The target is a type II toxin-antitoxin system HicB family antitoxin from unclassified Syntrophobacterales, possibly a single domain of it.

Target sequence: MGQIYTALIRKSKLEYVAVCLELNITARGTDIADIETNLKNAIEVYLEDVKEHPETIVSPISTEELIEFLV

Starting nanobody, numbered sequentially along the chain: QVQLVETGGGLVQAGGSLRLSCVASGGTSSILDVGWFRQAPGKERDFVAGIRWRSGRTYYQDSVKGRFTISRDNAKNTVYLQMNSLKPEDTAVYYCKALILTDRRSLDFDSVWGRGTLVTVSS

No experiment stands behind the structures or binding outcomes described here; all are predictions.

## Design 1: p.Leu107Asn

The p.Leu107Asn variant is predicted to bind about as well as the starting nanobody, which remains the working design. In the binder's CDR3, Leu107 rests against target Ile25 and Tyr46 and forms a backbone hydrogen bond with Thr26. Asparagine preserves these contacts, and binder Arg45 gains a salt bridge to target Asp31. Because the backbone bond needs no particular side chain, it may help the position tolerate a polar residue.

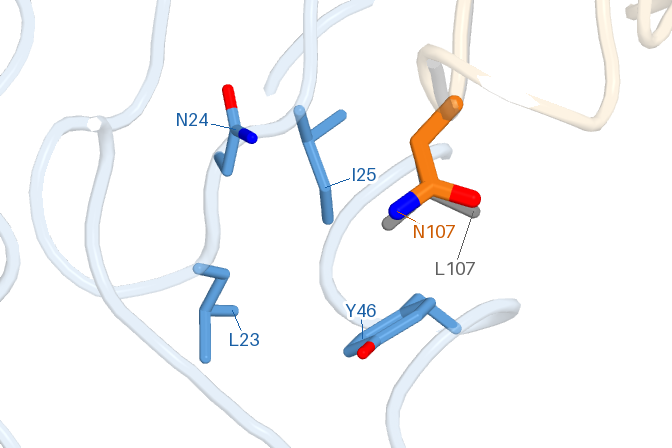
Binder p.Leu107Asn beside target Leu23, Asn24, Ile25 and Tyr46, with the old side chain gray, the new one orange and target residues blue. Each close-up shows one of several predicted models, with close polar atoms joined by dashes; only those that persist from model to model count as bonds in the text.

## Design 2: p.Leu99Asn

After p.Leu99Asn, the binder is expected to hold the target more loosely, and the substitution is dropped. Leu99, in CDR3, lies against Asn38, Asn41 and Ala42 of a target helix. With asparagine, the complex cannot be modelled reliably. Although some of these neighbours are polar, leucine's hydrocarbon surface probably suits this spot better than an amide that must shed water to fit.

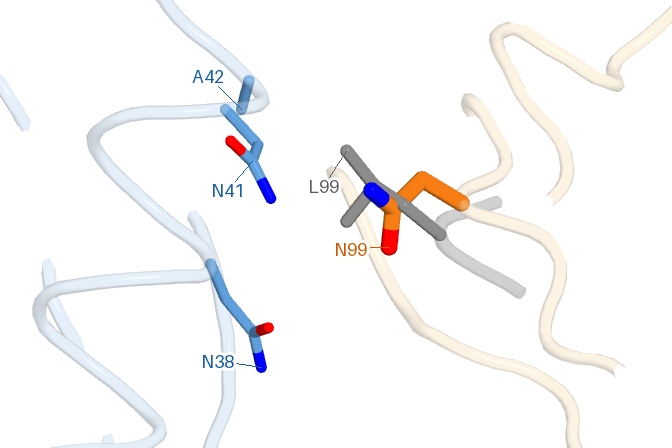
Binder p.Leu99Asn with target Asn38, Asn41 and Ala42.

## Design 3: p.Asp108His

With p.Asp108His, predicted binding is tighter, and this variant becomes the working design. Asp108, in CDR3, touches Thr26 and forms a salt bridge with Arg28 on a target strand. Histidine stays against Thr26 and adds a hydrogen bond to it, while binder Asp110 takes over the bridge to Arg28. The gain plausibly comes from adding a polar contact while a neighbour preserves the charge pairing.

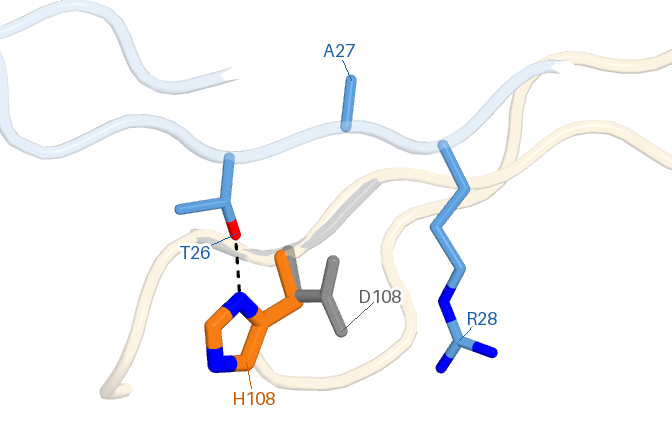
Binder p.Asp108His with target Thr26, Ala27 and Arg28.

## Design 4: p.Phe109Trp

The p.Phe109Trp variant is expected to bind far more weakly and is set aside. Phe109, in CDR3, sits among target Ile25, Ala27 and Ala42, between strand and helix, while its backbone hydrogen-bonds to Thr26 and Arg28. Tryptophan yields no dependable model of the complex. Its larger ring system may overfill this nonpolar site and disturb the backbone pairing.

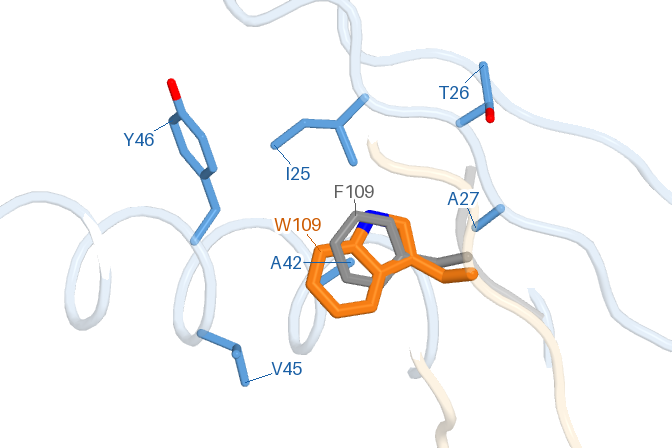
Binder p.Phe109Trp with target Ile25, Thr26, Ala27, Ala42, Val45 and Tyr46.

## Design 5: p.Arg54Tyr

The p.Arg54Tyr variant is predicted to bind worse, so arginine stays. From the binder's CDR2, Arg54 forms salt bridges with target Asp49 and Glu52, whereas tyrosine makes no lasting contact with the target. This acidic part of the helix appears to favor a long, positively charged partner.

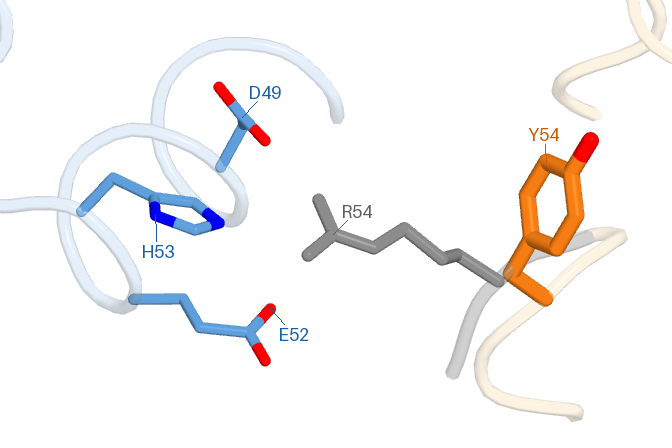
Binder p.Arg54Tyr with target Asp49, Glu52 and His53.

## Design 6: p.Ser106Thr

After p.Ser106Thr, the binder is predicted to bind more tightly, and the substitution joins His108 in the working design. Serine and threonine at this CDR3 position both merely graze target Asn24 and Thr26, so the contacts do not explain the gain. Threonine's branched side chain might favor an extended loop shape beside the target strand, but that is conjecture.

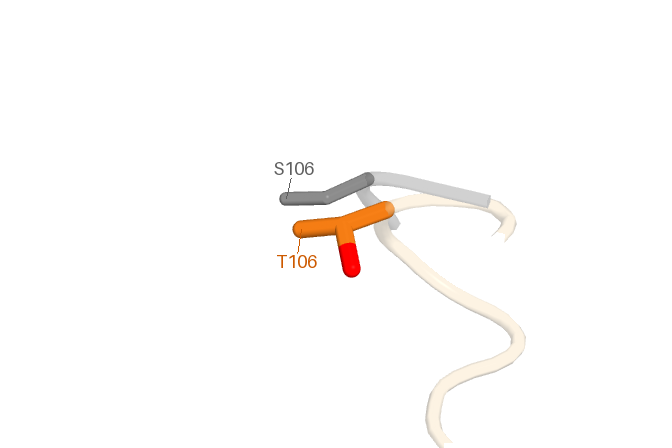
Binder p.Ser106Thr, with no target residue near enough to be drawn.

## Design 7: p.Leu107Asn

Made now alongside Thr106 and His108, p.Leu107Asn gives looser predicted binding than the working design and is not kept. Asparagine again preserves leucine's contacts with target Ile25 and Tyr46 and the backbone bond to Thr26, leaving the loss unexplained. Both flanking binder residues have changed since design 1, which suggests that the effect depends on the surrounding loop.

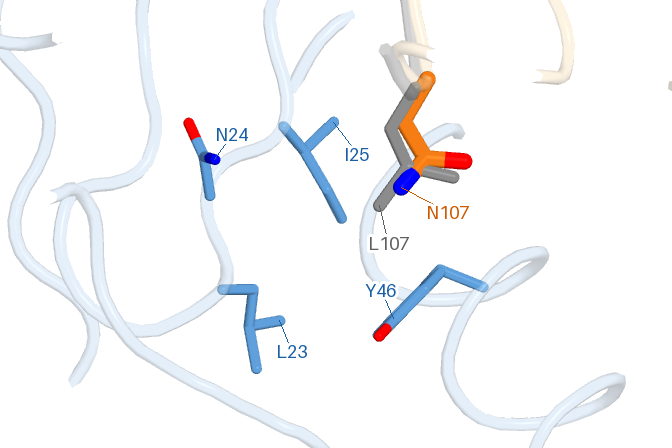
Binder p.Leu107Asn with target Leu23, Asn24, Ile25 and Tyr46.

## Design 8: p.Ser111Tyr

Overall, p.Ser111Tyr is expected to weaken binding greatly, and serine is retained. Ser111, in CDR3, hydrogen-bonds to Asp34 and Asn38 on the target helix. With tyrosine, the binder's placement becomes uncertain. Tyrosine also has a hydroxyl, but carries it at the far end of a bulky ring, probably ill suited to partners this close to the binder's backbone.

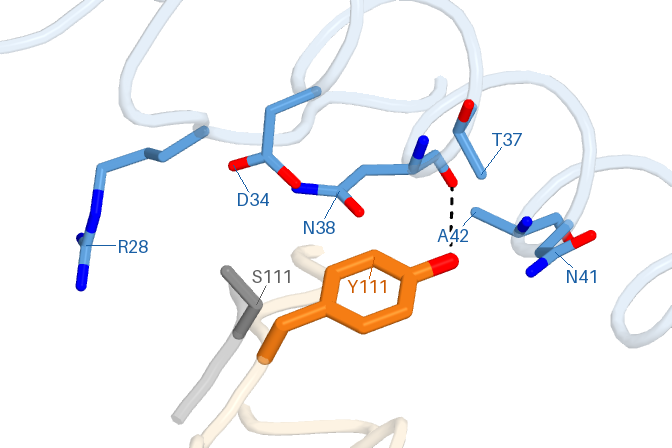
Binder p.Ser111Tyr with target Arg28, Asp34, Thr37, Asn38, Asn41 and Ala42.

## Design 9: p.Leu32Ser

The p.Leu32Ser variant is predicted to bind better and becomes the working design. Leucine and serine at this CDR1 position both touch target Val45. New contacts appear elsewhere: binder Asp33 meets target Asn41, framework Phe37 meets target Ala33, and His108 reaches target Arg28. The smaller side chain may let the binder settle more closely against the target.

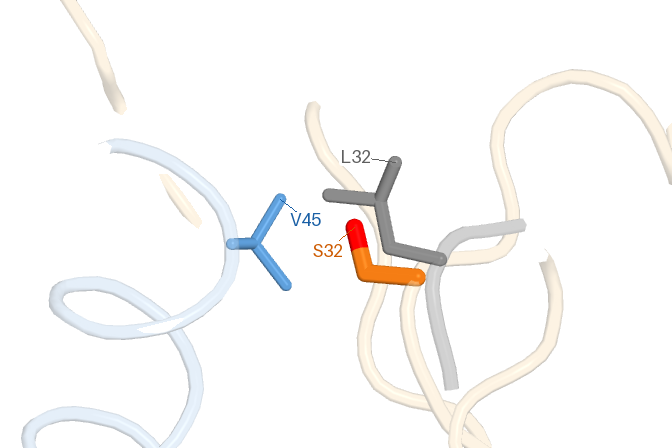
Binder p.Leu32Ser with target Val45.

## Design 10: p.Arg104Ser

After p.Arg104Ser, the binder is expected to bind as before, and the working design is unchanged. Arg104, in CDR3, forms a salt bridge with target Asp49. Serine has no persistent partner on the target, and binder Ser32 also loses its contact with Val45. The bridge seems dispensable, perhaps because binder Arg54 also pairs with Asp49.

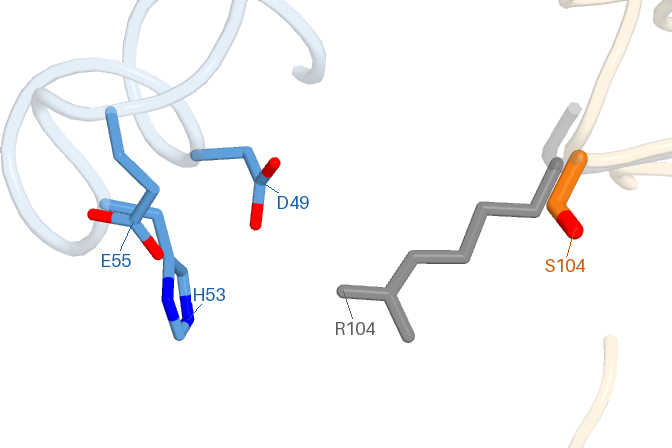
Binder p.Arg104Ser with target Asp49, His53 and Glu55.

## Design 11: p.Arg104Pro

With p.Arg104Pro, predicted binding is about as tight as in the working design, which keeps its arginine. Proline likewise gives up the bridge to target Asp49 without establishing another contact. That both serine and the conformationally restricted proline are tolerated suggests that this side chain contributes little on balance.

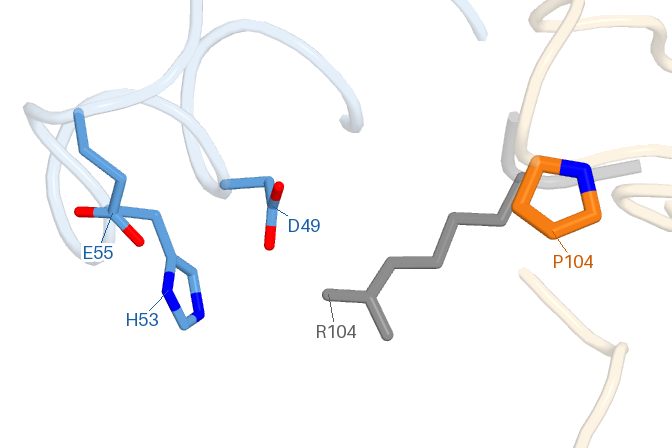
Binder p.Arg104Pro with target Asp49, His53 and Glu55.

## Design 12: p.Arg52Tyr

The p.Arg52Tyr variant is expected to bind much more weakly and is discarded. Arg52, in CDR2, hydrogen-bonds to target Asn41, lies against Val45 and forms salt bridges with Glu44 and Glu48. Tyrosine keeps the hydrogen bond and touches Asn41, Glu44 and Val45, but cannot replace the charge pairing. Binder Arg45 also loses its bridge to target Asp31, and His108 loses packing against Thr26 and Ala27. The positive charge thus appears to help seat the wider interface.

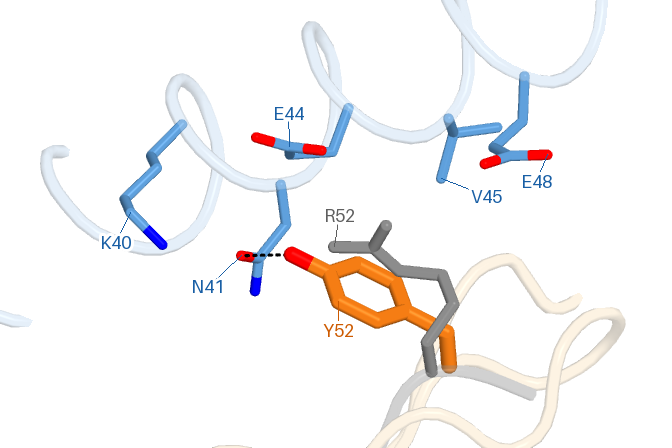
Binder p.Arg52Tyr with target Lys40, Asn41, Glu44, Val45 and Glu48.

## Design 13: p.Ser32Asp

The p.Ser32Asp variant is predicted to bind far worse, so serine stays. Binder Ser32 touches target Val45, but with aspartate no reliable arrangement of the complex emerges. A carboxylate would face a nonpolar residue on a helix already rich in acidic side chains. Since both leucine and serine are accommodated, charge is a likelier obstacle than size.

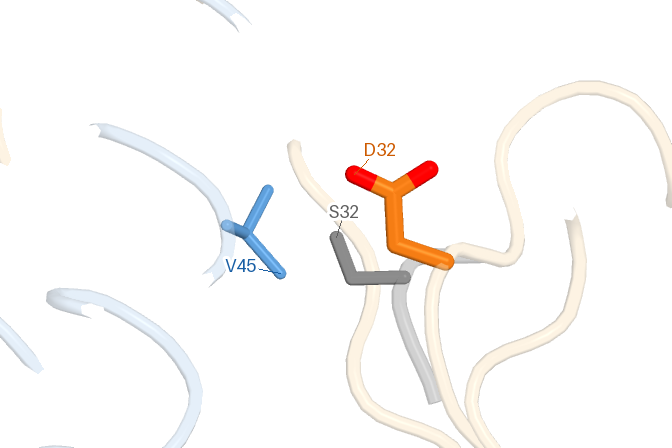
Binder p.Ser32Asp, laid onto the earlier design's pose, with target Val45.

## Design 14: p.Asp33Glu

After p.Asp33Glu, the binder is predicted to bind more loosely, and the substitution is not adopted. Asp33, in CDR1, rests against target Asn41. Glutamate keeps that contact and adds a hydrogen bond, but binder Arg52 loses its own bond to Asn41. The contact of binder Phe37 with target Ala33 and the bridge from Arg54 to target Glu52 also disappear. The longer side chain seems to gain its bond at the expense of the surrounding network.

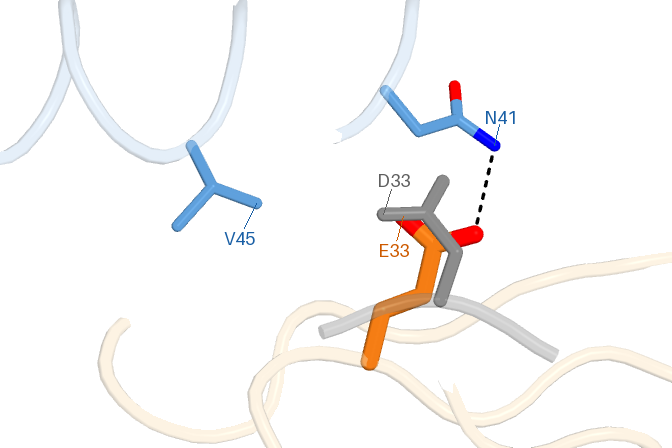
Binder p.Asp33Glu with target Asn41 and Val45.

## Design 15: p.Ser111His

With p.Ser111His, predicted binding falls far below that of the working design, which stands. Where serine hydrogen-bonds to target Asp34 and Asn38, histidine bonds to Thr30 and Asp34 and lies along Arg28, Gly29 and Thr30. Binder Phe37 gains contact with Asp34, but Trp113 loses its hydrogen bond to that residue, and His108 parts from target Ala27. As with tyrosine, a ring appears too large for serine's place, and the new contacts do not compensate.

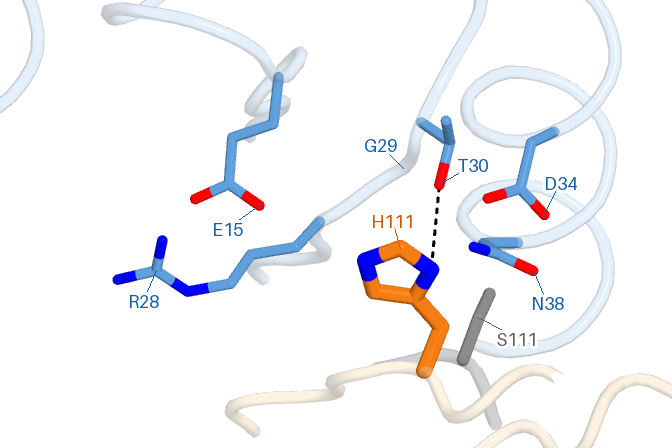
Binder p.Ser111His with target Glu15, Arg28, Gly29, Thr30, Asp34 and Asn38.

## Design 16: p.Arg104Pro and p.Leu107Asn

Together, p.Arg104Pro and p.Leu107Asn are expected to strengthen binding, and both enter the working design. Pro104 gives up the bridge to target Asp49, while Asn107 retains the contacts with Ile25 and Tyr46 and the backbone bond to Thr26. Nothing in these contacts accounts for the gain. Proline alone makes little predicted difference, and asparagine alone is neutral or unfavorable in earlier backgrounds. The pair may cooperate in shaping CDR3, but Asn107 is untested alone alongside Ser32, so neither can be given the credit.

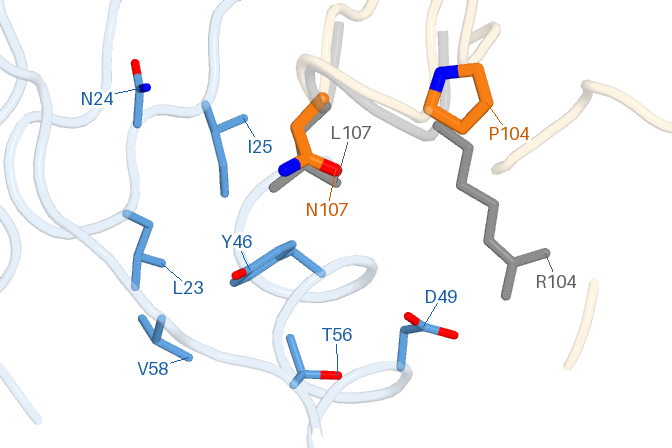
Binder p.Arg104Pro and p.Leu107Asn with target Leu23, Asn24, Ile25, Tyr46, Asp49, Thr56 and Val58.

## Design 17: p.Leu99Tyr and p.Phe109Tyr

The variant carrying p.Leu99Tyr and p.Phe109Tyr is predicted to bind far worse, and neither substitution is kept. In the working design, Leu99 touches target Asn38 and Asn41, while Phe109 contacts Ile25, Ala27, Ala42 and Val45 and pairs its backbone with Thr26 and Arg28. The variant cannot be placed on the target with confidence. Added bulk at 99 or a buried hydroxyl at 109 could be responsible, but their effects cannot be separated.

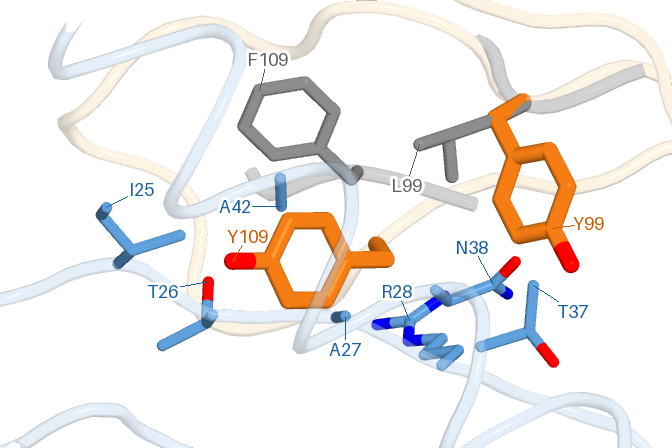
Binder p.Leu99Tyr and p.Phe109Tyr, laid onto the earlier design's pose, with target Ile25, Thr26, Ala27, Arg28, Thr37, Asn38 and Ala42.

## The final design and the target's preferences

Design 16 is the best overall, carrying p.Leu32Ser, p.Arg104Pro, p.Ser106Thr, p.Leu107Asn and p.Asp108His. Its interface is modelled with confidence, and it is predicted to bind far better than the starting nanobody.

Final sequence: QVQLVETGGGLVQAGGSLRLSCVASGGTSSISDVGWFRQAPGKERDFVAGIRWRSGRTYYQDSVKGRFTISRDNAKNTVYLQMNSLKPEDTAVYYCKALILTDPRTNHFDSVWGRGTLVTVSS

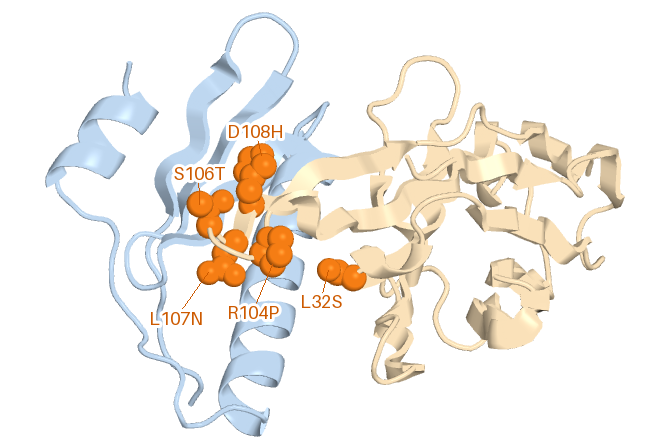
The final complex, with the target pale blue, the binder pale orange and the side chains that differ from the start as orange spheres.

The predictions favor a binder whose CDR3 backbone pairs with the target strand at Thr26 and Arg28. Along this stretch they favor phenylalanine at binder position 109, filling the nonpolar site between strand and helix, with histidine at 108 and threonine at 106. Proline at 104 and asparagine at 107 are favored as a pair.

Against the target helix, they favor leucine at 99, a small hydroxyl side chain at 111 for Asp34 and Asn38, a small uncharged residue at 32 beside Val45, and aspartate over glutamate at 33. Arginines at 52 and 54 complement the target's acidic Glu44, Glu48, Asp49 and Glu52. Binder Arg45, Arg57, Tyr59, Lys97 and Trp113 add polar contacts, though their importance is untested.

The predictions disfavor rings at 111, tryptophan at 109, tyrosines at 99 and 109 together, asparagine at 99, negative charge at 32, and trading either Arg52 or Arg54 for tyrosine. A new hydrogen bond appears to help only when the contacts around it survive.